The binder covers a largely hydrophobic patch and an adjoining exposed strand on a eukaryotic/viral-type aspartic protease from an oomycete, possibly one domain of a larger protein. All structures and binding outcomes here come from computational prediction, not measurement.

Target sequence: MTASVAGRRNKEADATFGPKYSTLNRTVHPAFRTVADWVTLAVEVGRSQSWRSLVETAEWWCDYSGVQYILLLKISRTGIQMRYELYDIAVLGILPAPTTTGTLYFNSRDEPDVNVSFDMHRILSIPHGQALPFGVNEIAHVDLRIIMDLVIDTIRV

The starting design, a 67-residue minibinder: MTPEERRGFEIFYRIYLQLKKAQGPSSEDNPDYLLAHSYIPLENGKTLKITVDGDRIIIEEIDSDDN

Structure prediction before any mutation:
Amino acid sequence: MTASVAGRRNKEADATFGPKYSTLNRTVHPAFRTVADWVTLAVEVGRSQSWRSLVETAEWWCDYSGVQYILLLKISRTGIQMRYELYDIAVLGILPAPTTTGTLYFNSRDEPDVNVSFDMHRILSIPHGQALPFGVNEIAHVDLRIIMDLVIDTIRV
Amino acid sequence: MTPEERRGFEIFYRIYLQLKKAQGPSSEDNPDYLLAHSYIPLENGKTLKITVDGDRIIIEEIDSDDN
Repeated sequence: MTASVAGRRNKEADATFGPKYSTLNRTVHPAFRTVADWVTLAVEVGRSQSWRSLVETAEWWCDYSGVQYILLLKISRTGIQMRYELYDIAVLGILPAPTTTGTLYFNSRDEPDVNVSFDMHRILSIPHGQALPFGVNEIAHVDLRIIMDLVIDTIRV
Repeated sequence: MTPEERRGFEIFYRIYLQLKKAQGPSSEDNPDYLLAHSYIPLENGKTLKITVDGDRIIIEEIDSDDN
């Protein structure tokens, strides 16, 4: 199986996203990939895993050909806080400083909601000189408060 | 499914739904453009692989290894 060339084969991410073969105007998939293992966004979620361990996983992903974004989420054991970092990968193999970073707290009435945003050209691998398919927004938003609220409901006894 | 396994799926699916919202309404004339995968370790040592391909959800139980 050629997935072994695709960056260590031993990573089973909590969520991965990439273009379908039928996506109009998309580039060809990266070398050493098939459509089935084409990943433009990887999401890793840690609960008992240390933040350093999650960052090491991001270092693995930043060398995965085709990757554009890495989202790390660390949920505290009690679920009262969630740390997050979004990495925007401009150069394969280089993990930059995160473009979005912070911590959400349970019941933080004065804290703004946090959306991480994704360029849909990059998610779908459609060059900016080409049109997105009809109805597709230029920017996707993922609301992290929604994620945290779901997690807290599943942790609290 | 254990509560932890269900949590993994729910996080994945909630992210998927928010990304799907950016693609506009699904229809025969406006298909989904993303292929999404989630891997959820199970208590029995296997892994549940969930693939969302448009309006199809494919669920497979696979061996847990360092793939």

The binder's helix lays I11, F12, I15 and L19 across the target's F17, V43, V45, V142 and I147. Its first strand pairs with the target's backbone between A13 and G18, while Y33, in the preceding loop, rests against the target's L124, P133 and V136.

## Design 1: F12L + A36I

Through F12L + A36I, the binder's predicted affinity falls sharply. In the helix, leucine gives up phenylalanine's contact with the target's F17 and settles among A13, D14, A15, V43 and V45. On the strand, the bulkier I36 still meets F17, but the binder's I15 loses it. Disturbed packing around that ring may be the cost.

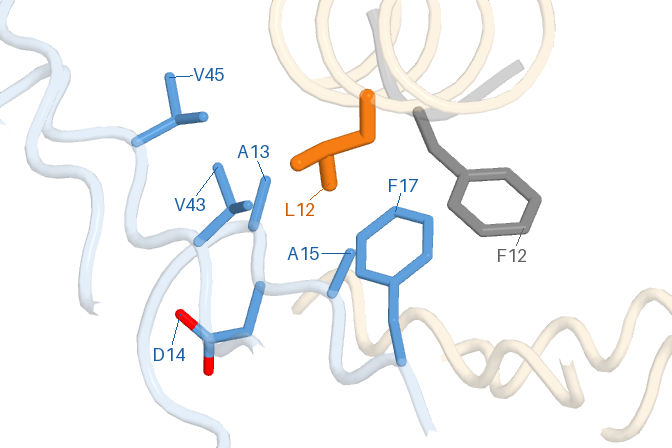
F12L beside the target's A15, F17, V43 and V45, with the old side chain gray, the new one orange and target residues blue. Dashes in these pictures mark polar contacts in a single prediction; only those that persist from model to model count as bonds in the text.

## Design 2: Q23M + Y33A

Once Q23M + Y33A is made, the modelled interaction is about as strong as before. Alanine keeps the backbone hydrogen bonds to the target's K20 and T23 but cannot reach P133 or V136. The binder's M23 now covers V136 and its N30 meets P133, perhaps compensating. The starting design remains the best so far.

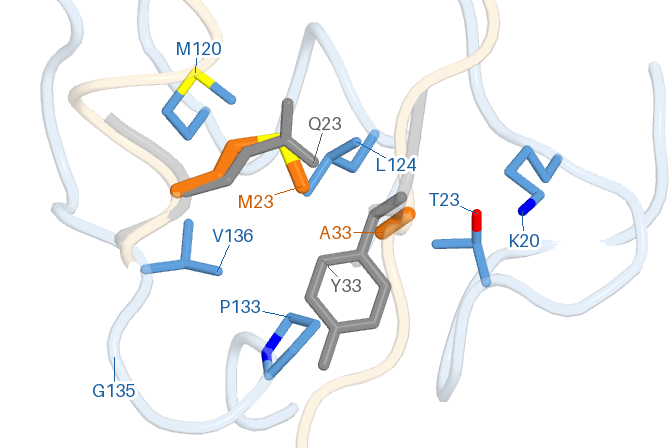
Y33A and Q23M near the target's T23, L124, P133 and V136.

## Design 3: Q23R + L35E + D53I

With Q23R + L35E + D53I, the binder is expected to bind much less tightly. E35 retains strand pairing with the target's G18 but loses leucine's hydrophobic contact with V35. I53 touches the target's K20 without being able to form aspartate's salt bridge. R23 finds no lasting partner to offset either loss.

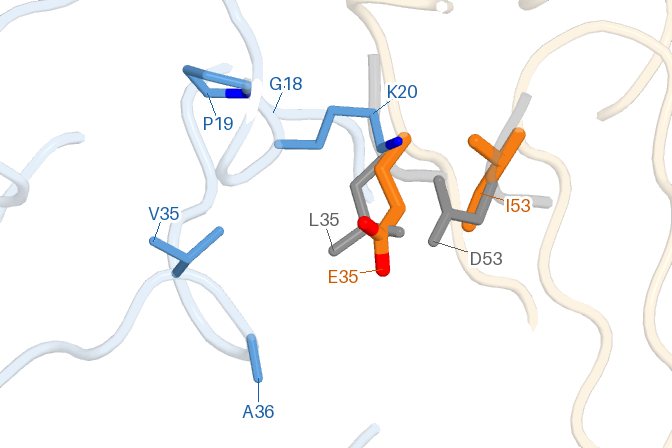
L35E and D53I with the target's G18, K20 and V35.

## Design 4: A36S + H37N

With A36S + H37N, the predicted association improves. Serine is small enough to sit against the target's F17 as alanine did. Asparagine keeps the backbone pairing with T16 and trades histidine's hydrogen bond to the target's A36 backbone for another to T16, which may steady the paired strands. Both substitutions carry forward in the best design so far.

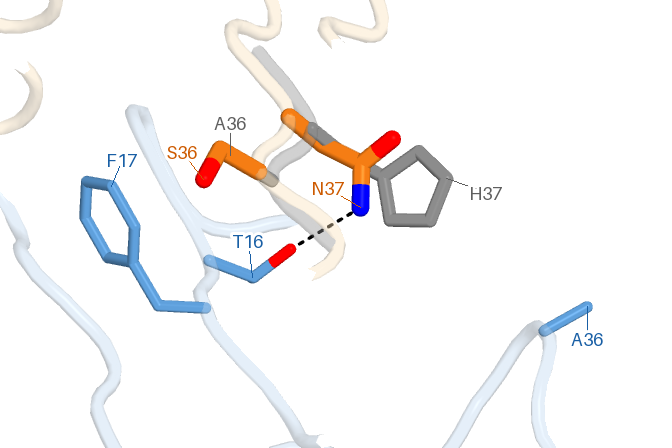
H37N and A36S with the target's T16, F17 and A36.

## Design 5: Y13K + A22S

Y13K + A22S is predicted to destabilize the complex severely. Binder position 13 makes no lasting target contact with either side chain. In the loop after the helix, A22 touched the target's A140 and formed a backbone hydrogen bond with N137; serine loses both and lies against G135, suggesting a loosened anchor.

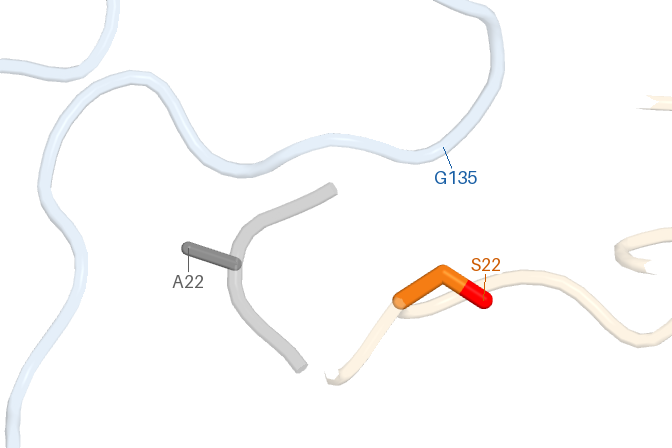
A22S near the target's G135, with the old binder laid onto the new pose.

## Design 6: Y16F + L19I

With Y16F + L19I in the helix, computed affinity drops steeply. F16 leans more fully on the target's F17 than tyrosine did, and I19 keeps leucine's contacts with F17 and V142. These local contacts do not explain the drop, although the binder's L34 lets go of the target's I123 and L124.

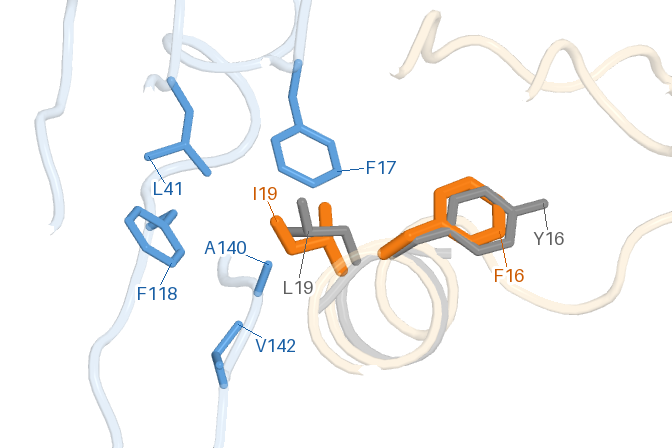
L19I and Y16F among the target's F17, F118 and V142.

## Design 7: A22S + Q23I

Once A22S + Q23I is made, the predicted interaction weakens. Here serine preserves alanine's contacts with the target's N137 and A140, so losing that anchor cannot be a general explanation for designs containing it. I23, like glutamine, only grazes M120, G135 and V136. The cause is unclear.

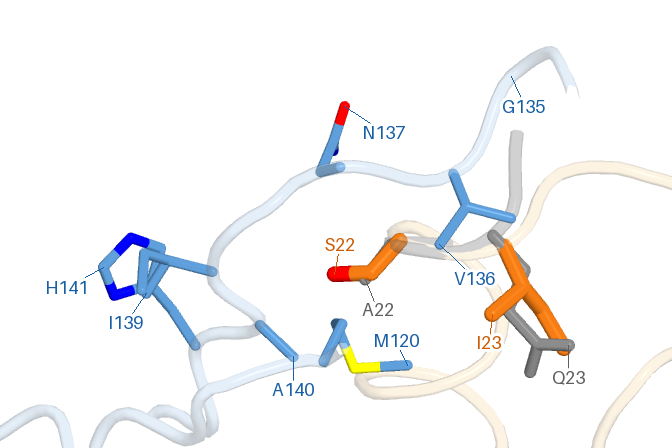
A22S and Q23I beside the target's M120, V136, N137 and A140.

## Design 8: F12Y + D29K + S38L

With F12Y + D29K + S38L, the binder is expected to hold far less tightly. Tyrosine keeps phenylalanine's contacts with the target's A15 and F17, L38 reaches A15 more fully than serine did, and K29 newly brushes F134. Nothing is lost at these positions, though the added hydroxyl or a bulkier strand residue may be awkward to accommodate.

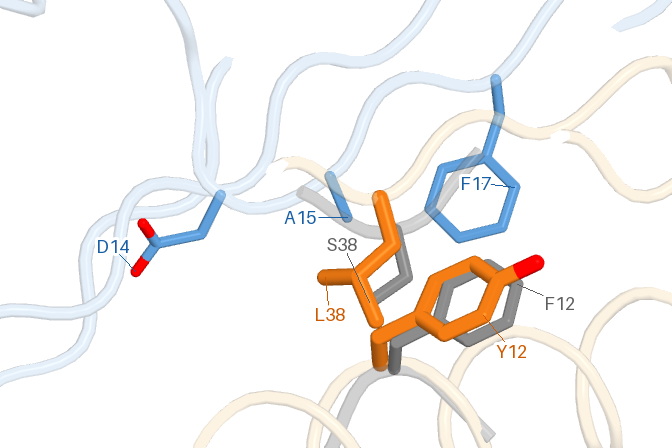
F12Y and S38L against the target's D14, A15 and F17.

## Design 9: A22S + S36A + N37Y

With A22S + S36A + N37Y, the modelled association deteriorates. S22 leaves the target's N137 and A140, while the restored alanine still meets F17. Y37 keeps the strand pairing but swaps asparagine's extra bond to T16 for one to the target's A36 backbone. This resembles the starting strand, so it may undo the gain of design 4.

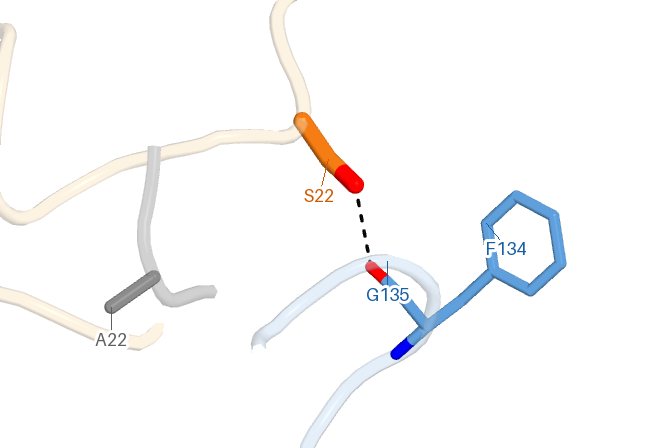
A22S near the target's F134 and G135, with the old binder laid onto the new pose.

## Design 10: I11L + S38L

I11L + S38L is predicted to destabilize the complex greatly. I11 sat against the target's V45, I147 and V151, while S38 only skimmed D14 and A15. The variant cannot be placed reliably on the target, so its contacts offer no explanation.

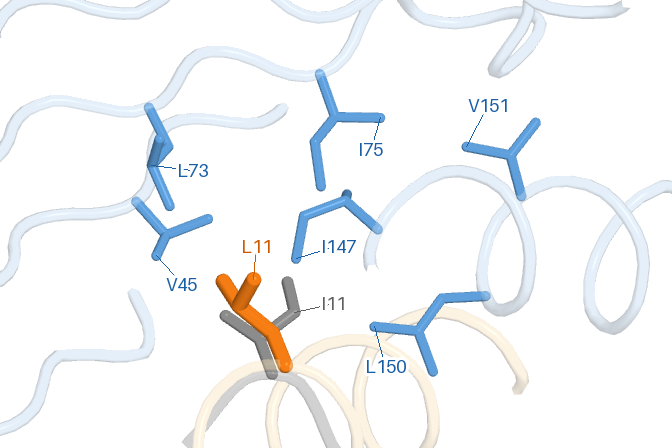
I11L with the target's V45, L73, I147 and V151.

## Design 11: G8D + I11L + K20H

Through G8D + I11L + K20H, predicted affinity rises, and the binder settles into a different position. Where glycine offered almost nothing, D8 forms a salt bridge with the target's R47 and touches A13. L11 keeps V45 and I147 and exchanges V151 for L73, while binder position 20 stays off the target. The binder's F12 moves from F17 toward A13, D14 and V43.

Charge pairing and reseated hydrophobic side chains plausibly contribute, though their shares cannot be separated. All three substitutions join the best design so far.

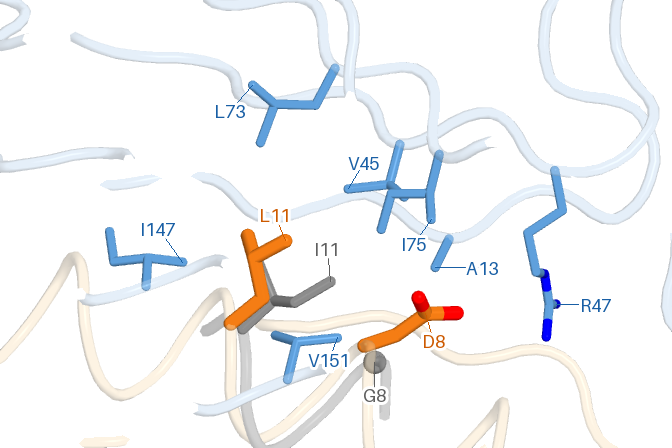
I11L and G8D with the target's A13, V45, R47, L73 and I147.

## Design 12: F12Y + S64D

Once F12Y + S64D is made, the computed interaction is badly undermined. Y12 occupies phenylalanine's site and adds hydrogen bonds to the backbone of the target's A13 and D14, but the binder's L11 loses L73. D64, in the tail, merely approaches R9 and K11. The new bonds may not repay the cost of taking a hydroxyl out of water.

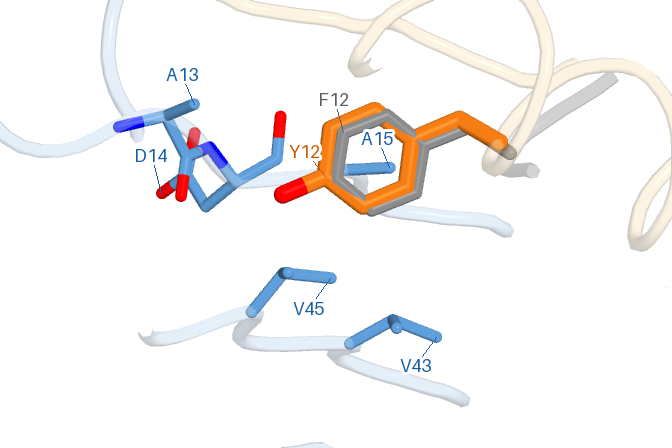
F12Y among the target's A13, D14, A15, V43 and V45.

## Design 13: I15V + Q18N

With I15V + Q18N, much weaker binding is expected, and no dependable arrangement of the complex emerges. I15 reached the target's F17, V43 and I147; Q18 lay against V142 and hydrogen-bonded to the D143 backbone. Each replacement is a carbon shorter and may fall short of those partners.

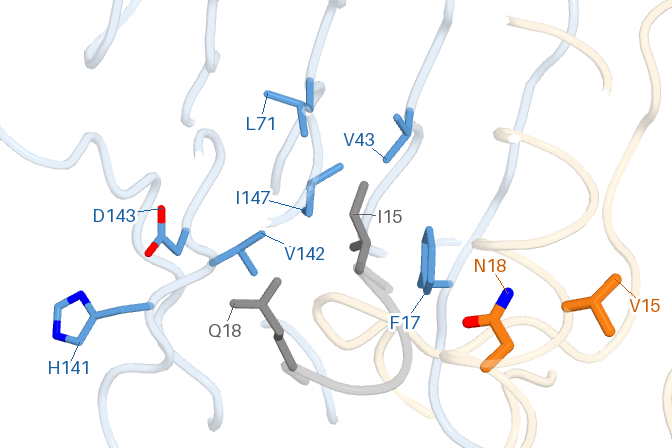
I15V and Q18N near the target's F17, V43, V142 and D143, with the variant laid onto the earlier design's pose.

## Design 14: L19I + S38L

With L19I + S38L, the predicted association worsens. I19 adds the target's F17 and A140 to leucine's F118 and V142, while L38, like serine, hardly engages D14 and A15. The binder's I15 loses V43, so branching near the helix backbone may disturb neighbouring packing. Both substitutions have appeared only in losing designs, but never alone.

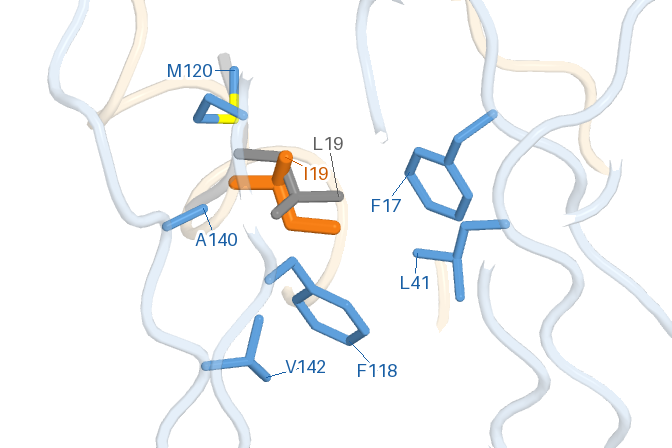
L19I among the target's F17, F118, A140 and V142.

## Design 15: K21E + L42V + G45D

K21E + L42V + G45D strongly destabilizes the modelled complex. Binder position 21 goes from grazing the target's G135 to grazing N137, and positions 42 and 45 stay clear of the target. The tail's D65 loses its salt bridge to the target's R9, but the contacts explain little; the binder's own fold may be affected.

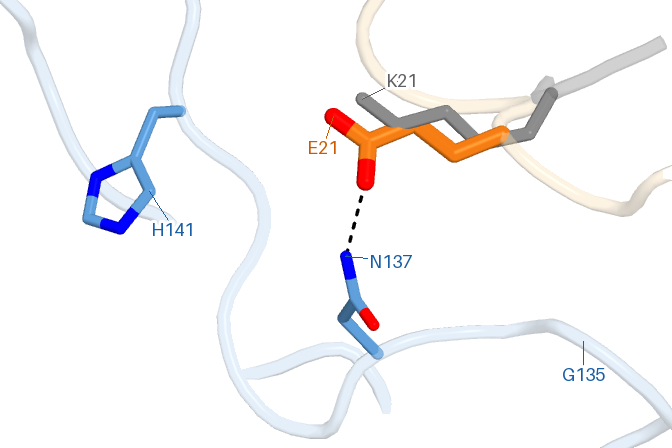
K21E near the target's G135, N137 and H141.

## Design 16: F12Y + E28S

Through F12Y + E28S, predicted affinity falls a long way. Y12 hydrogen-bonds to the target's A13 backbone but loses phenylalanine's contact with V43. Loop position 28 has no lasting target contact before or after. Tyrosine has now fared badly with different companions, which suggests that the site prefers an unsubstituted ring.

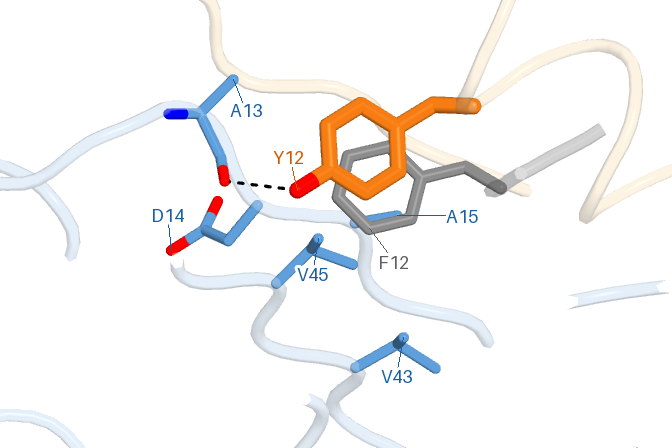
F12Y beside the target's A13, A15, V43 and V45.

## Design 17: P3L + E4R + F12K

Once P3L + E4R + F12K is made, the predicted interaction is much weaker and the binder moves. K12 forms a salt bridge with the target's D14 but abandons A13, A15, V43 and V45. R4 loses glutamate's salt bridge to the target's R47, and position 3 remains off the interface. The new ion pair seems a poor exchange for those losses.

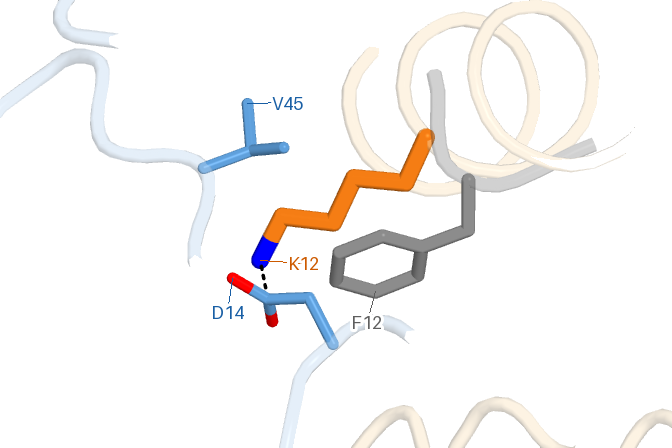
F12K with the target's D14 and V45, with the old binder laid onto the new pose.

## Design 18: I15L + L42F

With I15L + L42F, the binder is expected to bind far more weakly. L15 keeps the target's V43 and I147 but misses F17, and the binder's L11 loses L73. F42, like the leucine it replaces, stays off the target. Side-chain shape at position 15 may matter, though an internal effect of F42 is also possible.

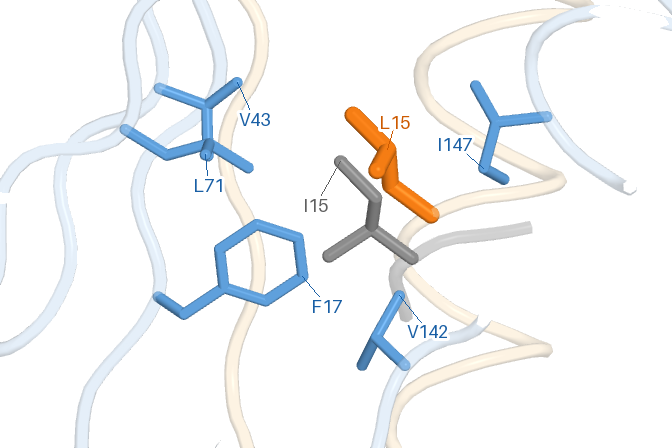
I15L among the target's F17, V43 and I147.

## Design 19: D8N + Y39F + N67F

With D8N + Y39F + N67F, the computed association deteriorates greatly. Neutral N8 loses the salt bridge to the target's R47 and the contact with A13. F39 no longer pairs with the D14 backbone, and the binder's P41 leaves E12 and A13, suggesting that this end of the strand peels away. The terminal F67 only skims the target's R9.

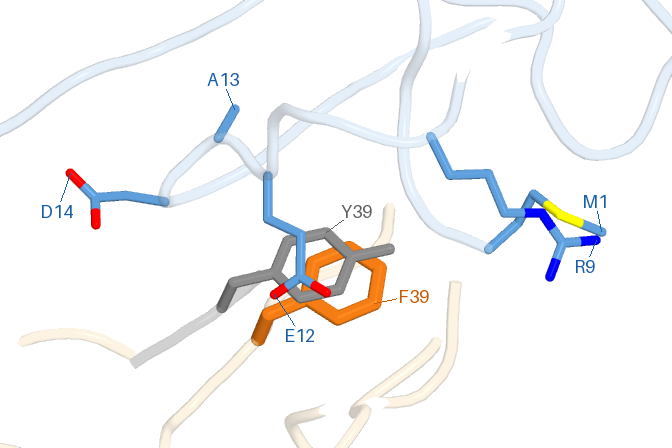
Y39F near the target's E12, A13 and D14.

## The resulting complex

The best design overall is design 11, which carries G8D + I11L + K20H + A36S + H37N relative to the start and has a confidently predicted interface.

Its sequence: MTPEERRDFELFYRIYLQLHKAQGPSSEDNPDYLLSNSYIPLENGKTLKITVDGDRIIIEEIDSDDN

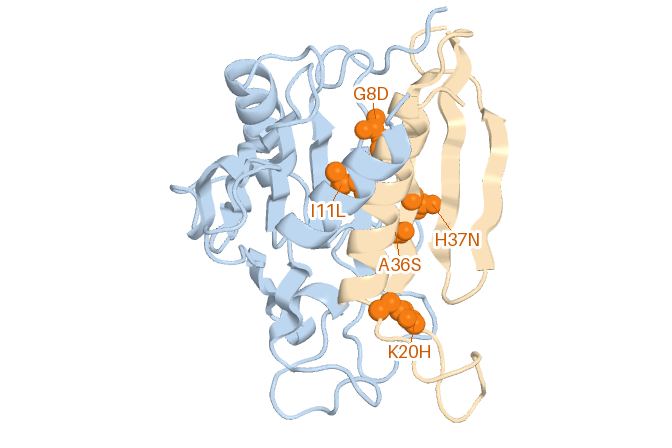
The whole final complex, with the target pale blue, the binder pale orange and side chains that differ from the start as orange spheres.

## What the target wants

The predictions favor a helix with closely fitted hydrophobic side chains: L11 against the target's V45, L73 and I147, F12 over A15, V43 and V45, I15 between F17, V43 and I147, and L19 against F118 and V142. Alongside them, the binder's Q18 supplies a polar group long enough to reach the D143 backbone.

They also favor a strand paired through L35, N37 and Y39 with the target's G18, T16 and D14, with a small residue at binder position 36 beside F17. Around the rim, acidic side chains suit the target's basic ones: E4 and D8 meet R47, D53 meets K20, and D65 meets R9. The binder's Y33 looks more negotiable, at least when accompanied by M23.

The predictions disfavor designs that replace F12 with tyrosine, leucine or lysine, reshape I15 or L19, introduce A22S or S38L, or remove the acids facing the target's R47 and K20. Because every substitution was tested in combination, these preferences are inferences, and those that recur with different companions deserve the most weight.